Designing a minibinder for a Methanospirillum HEPN domain protein

The target was a HEPN domain-containing protein from Methanospirillum.

Target sequence: MKAEQWFNRADHELAVAQELLNAGSLLWAVSYAHRALEYTLEGLIVWRTGERPERGTPLCDLHHAVRSYIPETLNQPITDLADISRIAWQSNLSAEDITFLTENHAQTLIDESKSVLSWVGNEWEKEQSMHSGEGTS

Starting binder: MLTPEEQIYISQLRVARRFFEPLDFIEEQGADNEEVVDAARDFLKSYLPDDPVGGITEPTVRIIADHLRELA

Folding the sequences together gives this model.
Amino acid sequence: MKAEQWFNRADHELAVAQELLNAGSLLWAVSYAHRALEYTLEGLIVWRTGERPERGTPLCDLHHAVRSYIPETLNQPITDLADISRIAWQSNLSAEDITFLTENHAQTLIDESKSVLSWVGNEWEKEQSMHSGEGTS
Amino acid sequence: MLTPEEQIYISQLRVARRFFEPLDFIEEQGADNEEVVDAARDFLKSYLPDDPVGGITEPTVRIIADHLRELA
């Protein structure tokens, strides 16, 4: 799969996330936003390294793999979404680990996933513009 | 100690997070988009009638199903 297909899929998942939030389905909205961010980072890894991440790679590990390719300002958005999957995978939970999602929090997570995709997509399109002359001699 | 509400919340989060696992698996086996939609529908149906653990409502199922059909 080419990197553009990953970014297009992430954009579709974010549209679903927003629809789910508008319908009051907070956990599903955030799960789709998290999925979109996985696609965004997987696409970035494929683009920059030529290698596909192993299926099921945690978001925090995808984040580590792209750290040198993204600006520091994107680290917090990615961390915010990665915290959701950490809670879902913990085997021993205490009440202190549980924070119920609100509509505002879910919207923030969707917006953060969108901001990462927007930055990565902009960089991808800049690269395509530089290659627009490849068909010339 | 988790309250009943906290236990339900965590279960719902886990369902919503794990939804994509079976879909990813069959896509790697070469499933087409129609097969992916059918698998998603089957997964969602397992939680619909009487199981609050999944946290899946009829509007949620419809939104997901419509979006999957758009990809097909």

All structures, and every gain or loss in binding described here, were computed rather than measured.

Phe20Gln + Leu71Tyr was predicted to weaken binding greatly. In the starting design, the first reference, binder Phe20 in helix 1 had rested against target Tyr32 and Arg35, and Leu71 in helix 3 against target Arg9 and His12. The variant could not be placed reliably on the target, so neither the lost aromatic ring nor the bulkier tyrosine could be singled out. The reference stayed.

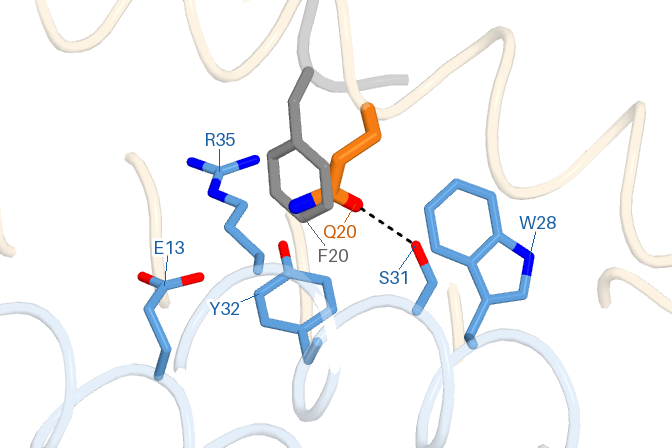
Phe20Gln near target Trp28, Ser31, Tyr32 and Arg35, with the old side chain in gray, the new one in orange and target residues in blue. These views use one predicted model apiece and draw its polar contacts as dashes; the text follows the consensus of the predictions, so the two can differ.

With Ile10Val + Arg17Phe, predicted recognition of the target improved. Both positions lay in helix 1. Val10 kept isoleucine's contacts with target Leu93 and Ile98. Binder Arg17 had hydrogen-bonded to target His34 and formed a salt bridge with Glu38; phenylalanine gave these up but settled among target Val30, Ser31, His34, Ile84, Ser85 and Ala88. Covering this patch with a nonpolar ring plausibly outweighed the lost charge pair, although the substitutions were not tested separately. This design became the reference.

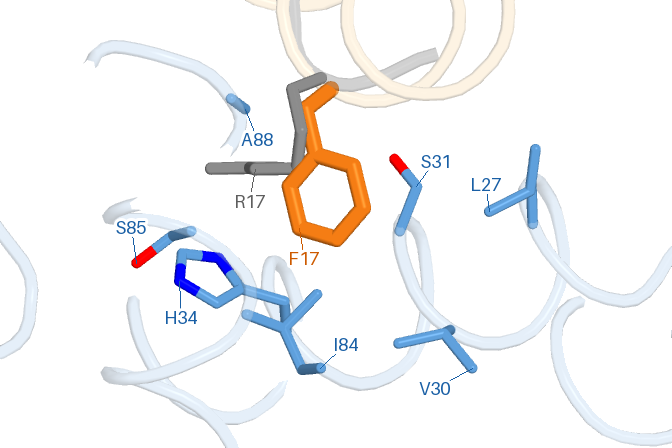
Arg17Phe with target Val30, Ser31, His34, Ile84, Ser85 and Ala88.

The next step was Tyr9Leu + Arg14Lys, and predicted affinity worsened. In helix 1, Tyr9 had lain against target Leu27, Ile98, Thr99 and Phe100 and hydrogen-bonded to the backbone of Thr99 and Leu101. Leucine, shorter and without a hydroxyl, only grazed target Leu27. Lys14 lost arginine's hydrogen bonds to the backbone of target Ala88 and Gln90, suggesting that charge alone could not replace the guanidinium group. Neither was kept.

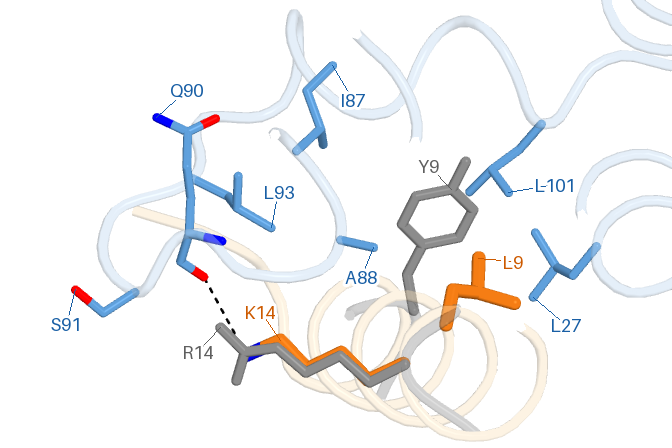
Tyr9Leu + Arg14Lys near target Leu27, Ala88, Gln90 and Leu101.

Carrying Gly55Leu + Leu71Ile, the binder formed a weaker modelled interaction than the reference did. Leu55, in a binder loop, gained contacts with target Leu27 and Trp28, while Ile71 kept target His12 but lost Arg9. That loss, or strain from replacing a flexible glycine, may have outweighed the added contacts. The pair was dropped.

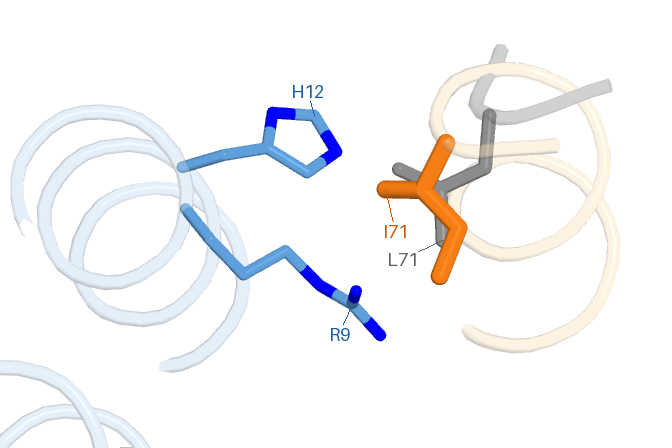
Leu71Ile beside target Arg9 and His12.

Leu13Phe + Ile56Leu weakened predicted binding. Phe13, in helix 1, retained leucine's contacts with target Leu27, Ile87 and Ala88 and also reached Ile84 and Ser85, while loop position 56 stayed on target Trp28. Binder Phe17 lost touch with target Ile84, so the two rings may have competed for space. The reference was unchanged.

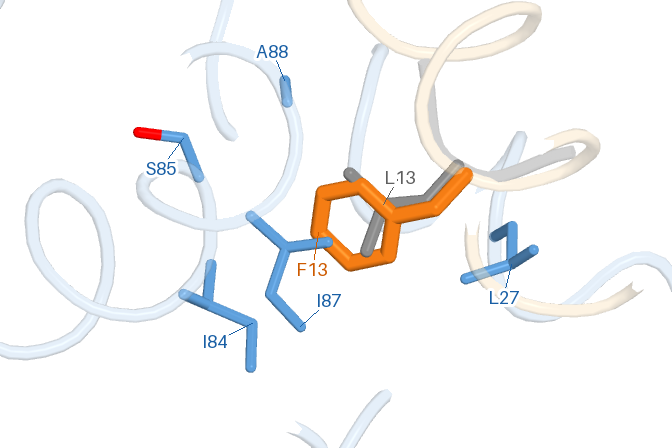
Leu13Phe with target Leu27, Ile84, Ser85, Ile87 and Ala88.

When Asp66Arg + His67Arg was made, computed recognition improved. In helix 3, Asp66 had made no lasting target contact, and His67 had touched target His12 and Val16. Both arginines formed salt bridges with target Glu19, and Arg67 also lay against target Ala15 and Val16. Long, positive side chains probably suited this acidic spot better. Both were carried into the new reference.

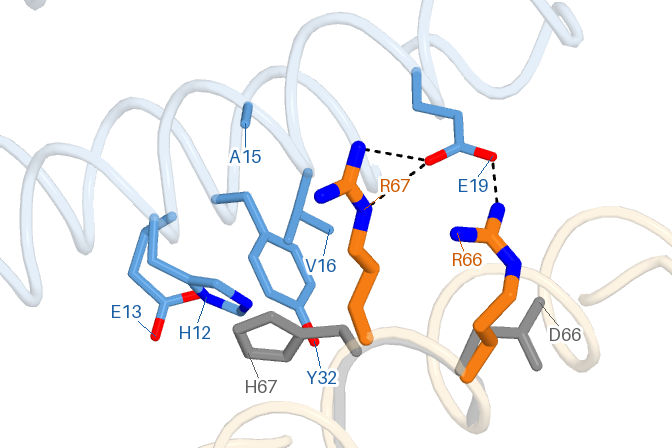
Asp66Arg + His67Arg near target His12, Ala15, Val16 and Glu19.

For Phe17Arg + Arg18Glu, predicted affinity fell sharply. Arg17 recovered its salt bridge with target Glu38 but left the patch that phenylalanine had covered. Next to it in helix 1, Glu18 lost arginine's hydrogen bond to the backbone of target Ala88 and its contact with Trp89. This fitted a preference for a ring at position 17, though Glu18 may have contributed. Both were discarded.

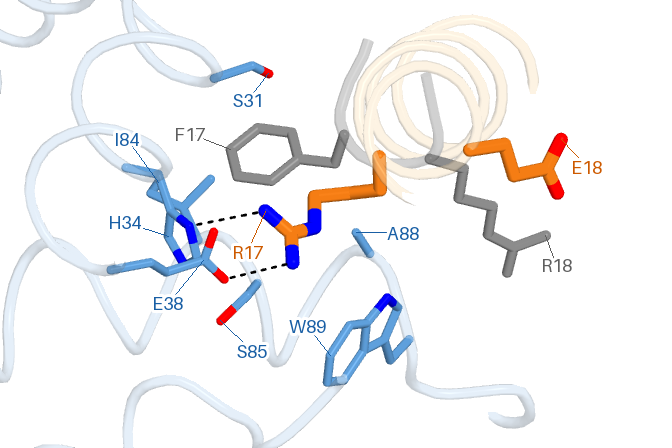
Phe17Arg + Arg18Glu near target His34, Glu38, Ala88 and Trp89.

Carrying Phe43Arg, the binder was predicted to interact more strongly than the reference. Neither residue at this helix 2 position made steady contact with the target. Elsewhere, binder Tyr47 replaced Leu44 against target Trp28, and binder Glu28 met target Glu54. The gain belonged to this one substitution but was presumably indirect, and the contacts did not establish its cause. This became the reference.

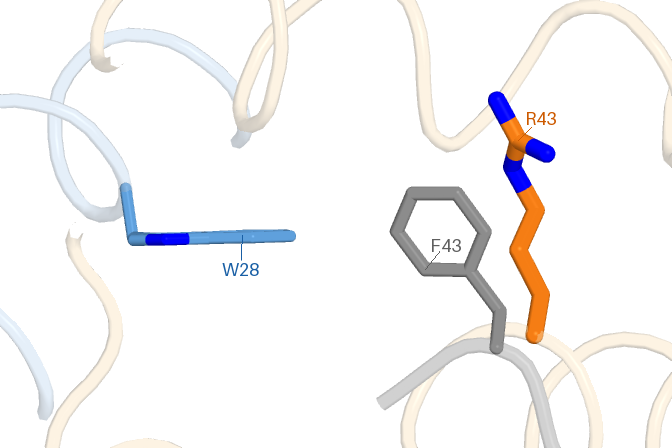
Phe43Arg, shown with target Trp28.

Asp24Ala + Ile56Val greatly weakened predicted binding. Despite lying near the like-charged target Glu38, Asp24 in helix 1 had formed salt bridges with target Arg35 and Arg55. Alanine merely brushed Arg55. Val56 still touched target Trp28, but binder Tyr47 no longer did. The missing charge was a likely cause, though the smaller valine could also have mattered. The reference stood.

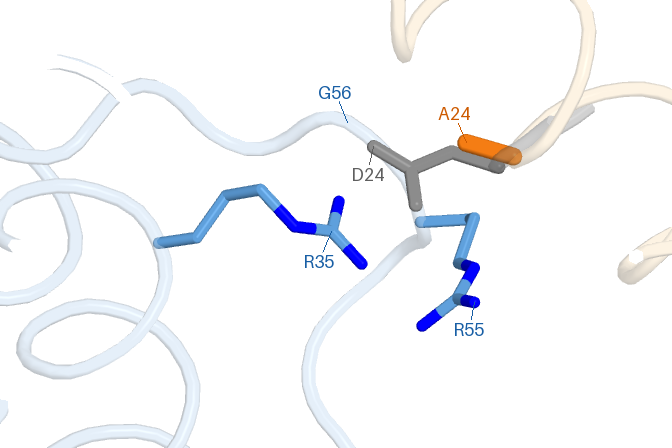
Asp24Ala near target Arg35, Arg55 and Gly56.

With Phe19Leu + Ile56Val, modelled recognition deteriorated markedly. Leu19, in helix 1, kept phenylalanine's contact with target Trp28 and added Tyr32, and Val56 also stayed on Trp28. These contacts explained little, although smaller side chains may have fitted the tryptophan less snugly. Val56 had now appeared in two large losses, but never alone. Neither substitution was retained.

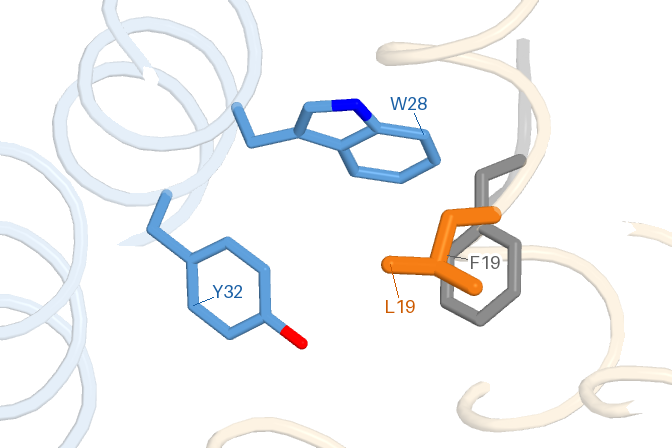
Phe19Leu beside target Trp28 and Tyr32.

Glu6Gln + Arg18Glu came next, and predicted affinity declined. Gln6, early in helix 1, kept glutamate's contacts with target Ile98 and Phe100 and added a hydrogen bond to the backbone of Ala95. Glu18 still touched target Trp89 but again lost the bond to Ala88. Glutamate's side chain normally cannot donate a hydrogen bond to a backbone carbonyl, which may explain the decline. The pair was set aside.

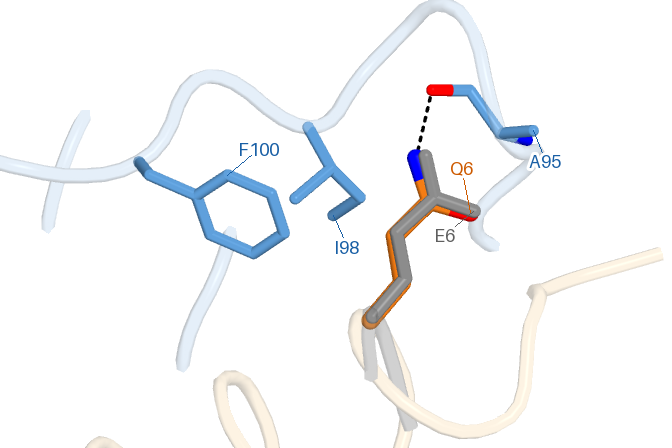
Glu6Gln with target Ala95, Ile98 and Phe100.

Carrying Phe17Asn + Ile56Trp, the binder had a far weaker predicted interaction than the reference, with no dependable bound arrangement. Small, polar asparagine probably could not cover the patch around target Val30 and Ile84, and tryptophan may have crowded target Trp28, but both explanations remained conjecture. The reference was kept.

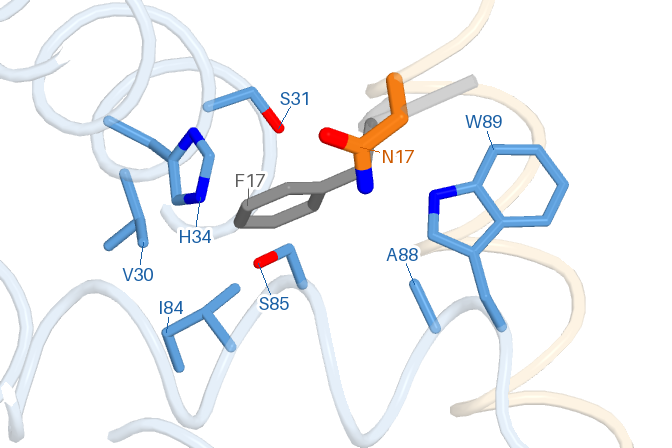
Phe17Asn near target Val30, His34, Ile84 and Ala88.

Tyr9Asp + Ala16Ile was predicted to weaken binding. Asp9 scarcely reached target Ile98 and lost tyrosine's hydrogen bonds. Ile16, in helix 1, kept alanine's contacts with target Leu27 and Trp28 but lost the backbone hydrogen bond to Ser31, and the binder shifted on the target. Like leucine earlier, aspartate seemed too short at position 9, while isoleucine may have been too bulky at 16. Neither was carried forward.

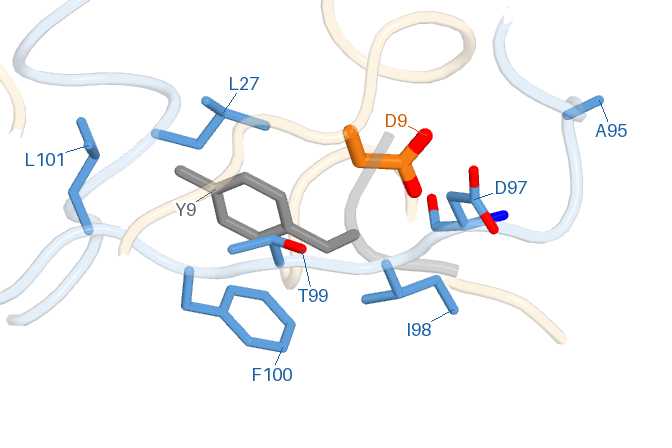
Tyr9Asp near target Leu27, Ile98, Thr99, Phe100 and Leu101.

Once Glu5Ala + Glu28Asp was introduced, computed recognition deteriorated. Both substitutions shortened side chains in helix 1. Ala5 retained little of glutamate's contact with target Phe100. Asp28 touched target Arg55 but lost the hydrogen bond to its backbone and the salt bridge with Arg52, suggesting that reach mattered as well as charge. The reference remained.

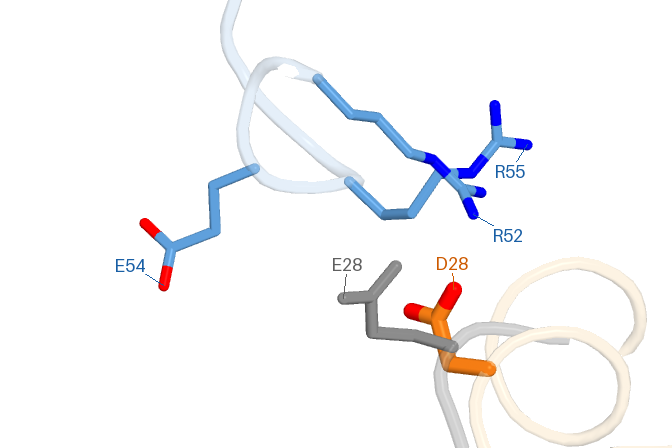
Glu28Asp beside target Arg52, Glu54 and Arg55.

For Phe17Pro + Asp24Leu, predicted affinity dropped steeply, and no trustworthy complex emerged. The pair removed both the ring lying against target His34 and Ile84 and the charge facing target Arg35 and Arg55. Proline, lacking a backbone amide hydrogen, may also have distorted helix 1. Both were rejected.

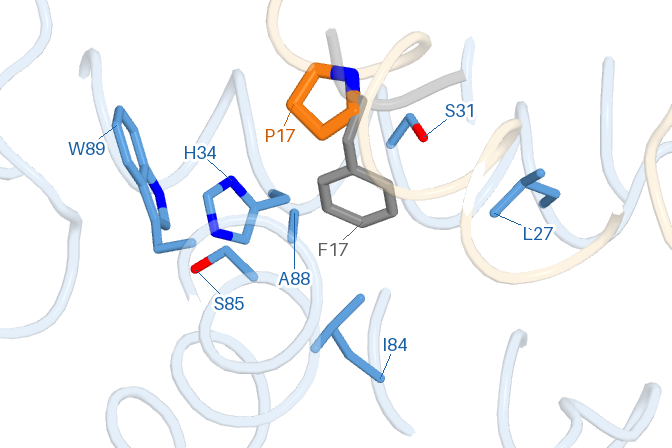
Phe17Pro near target His34, Ile84, Ala88 and Trp89.

Carrying Leu13Ile + Glu27Asn, the binder made a much weaker modelled interaction than the reference. Ile13, branched closer to the backbone, kept target Leu27 and Ala88 but lost Ile87. Neutral Asn27, in helix 1, lost glutamate's salt bridge with target Arg55. Binder Asp24 lost its bridge to that arginine too, although Glu28 gained one. Poorer shape fit and disrupted charge pairing could both have contributed, and the pair was dropped.

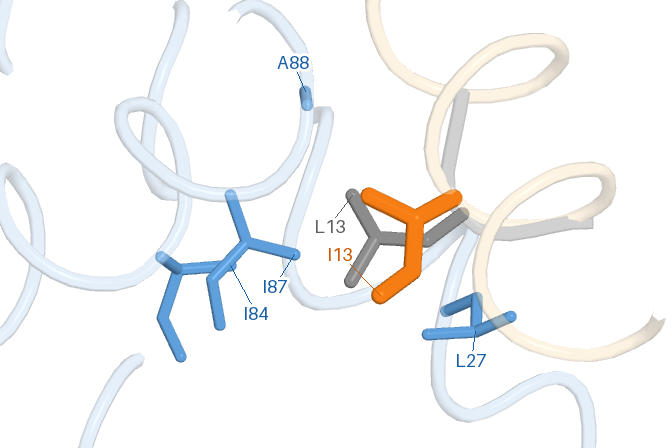
Leu13Ile with target Leu27, Ile84, Ile87 and Ala88.

The best design overall carried Ile10Val + Arg17Phe + Phe43Arg + Asp66Arg + His67Arg. It was predicted to bind far better than the starting design, with a confidently modelled interface.

Final binder: MLTPEEQIYVSQLRVAFRFFEPLDFIEEQGADNEEVVDAARDRLKSYLPDDPVGGITEPTVRIIARRLRELA

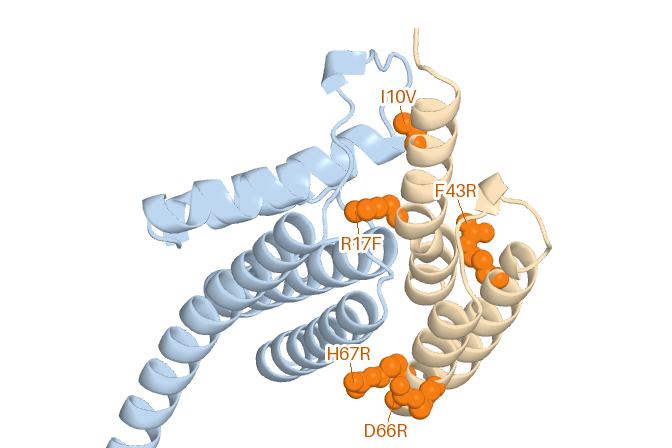
The whole final complex, with the target in pale blue, the binder in pale orange and side chains that differ from the start as orange spheres.

The predictions favored a binder whose helix 1 carried most of the interface. Near the target loop from Ile98 to Leu101, they favored tyrosine at binder position 9 for its ring and hydroxyl. Around target Ile84 to Ala88, they favored leucine at 13 and phenylalanine at 17, with arginines at 14 and 18 bonding to the target backbone. Binder Ala16, Phe19, Phe20 and Ile56 supplied nonpolar contacts around target Trp28 and Tyr32. Charges were best matched locally: binder Asp24, Glu27 and Glu28 toward target Arg35, Arg52 and Arg55, and binder arginines at 66 and 67 toward target Glu19. Arginine was also favored at binder position 43, apparently indirectly.

The predictions disfavored shortening binder Tyr9, putting polar residues or proline at 17, reversing the charge at 18, and neutralizing or shortening the acidic side chains at 24, 27 and 28. Extra contacts alone did not ensure a predicted gain. Because nearly every step paired two substitutions, most of these single-position preferences remained inferences.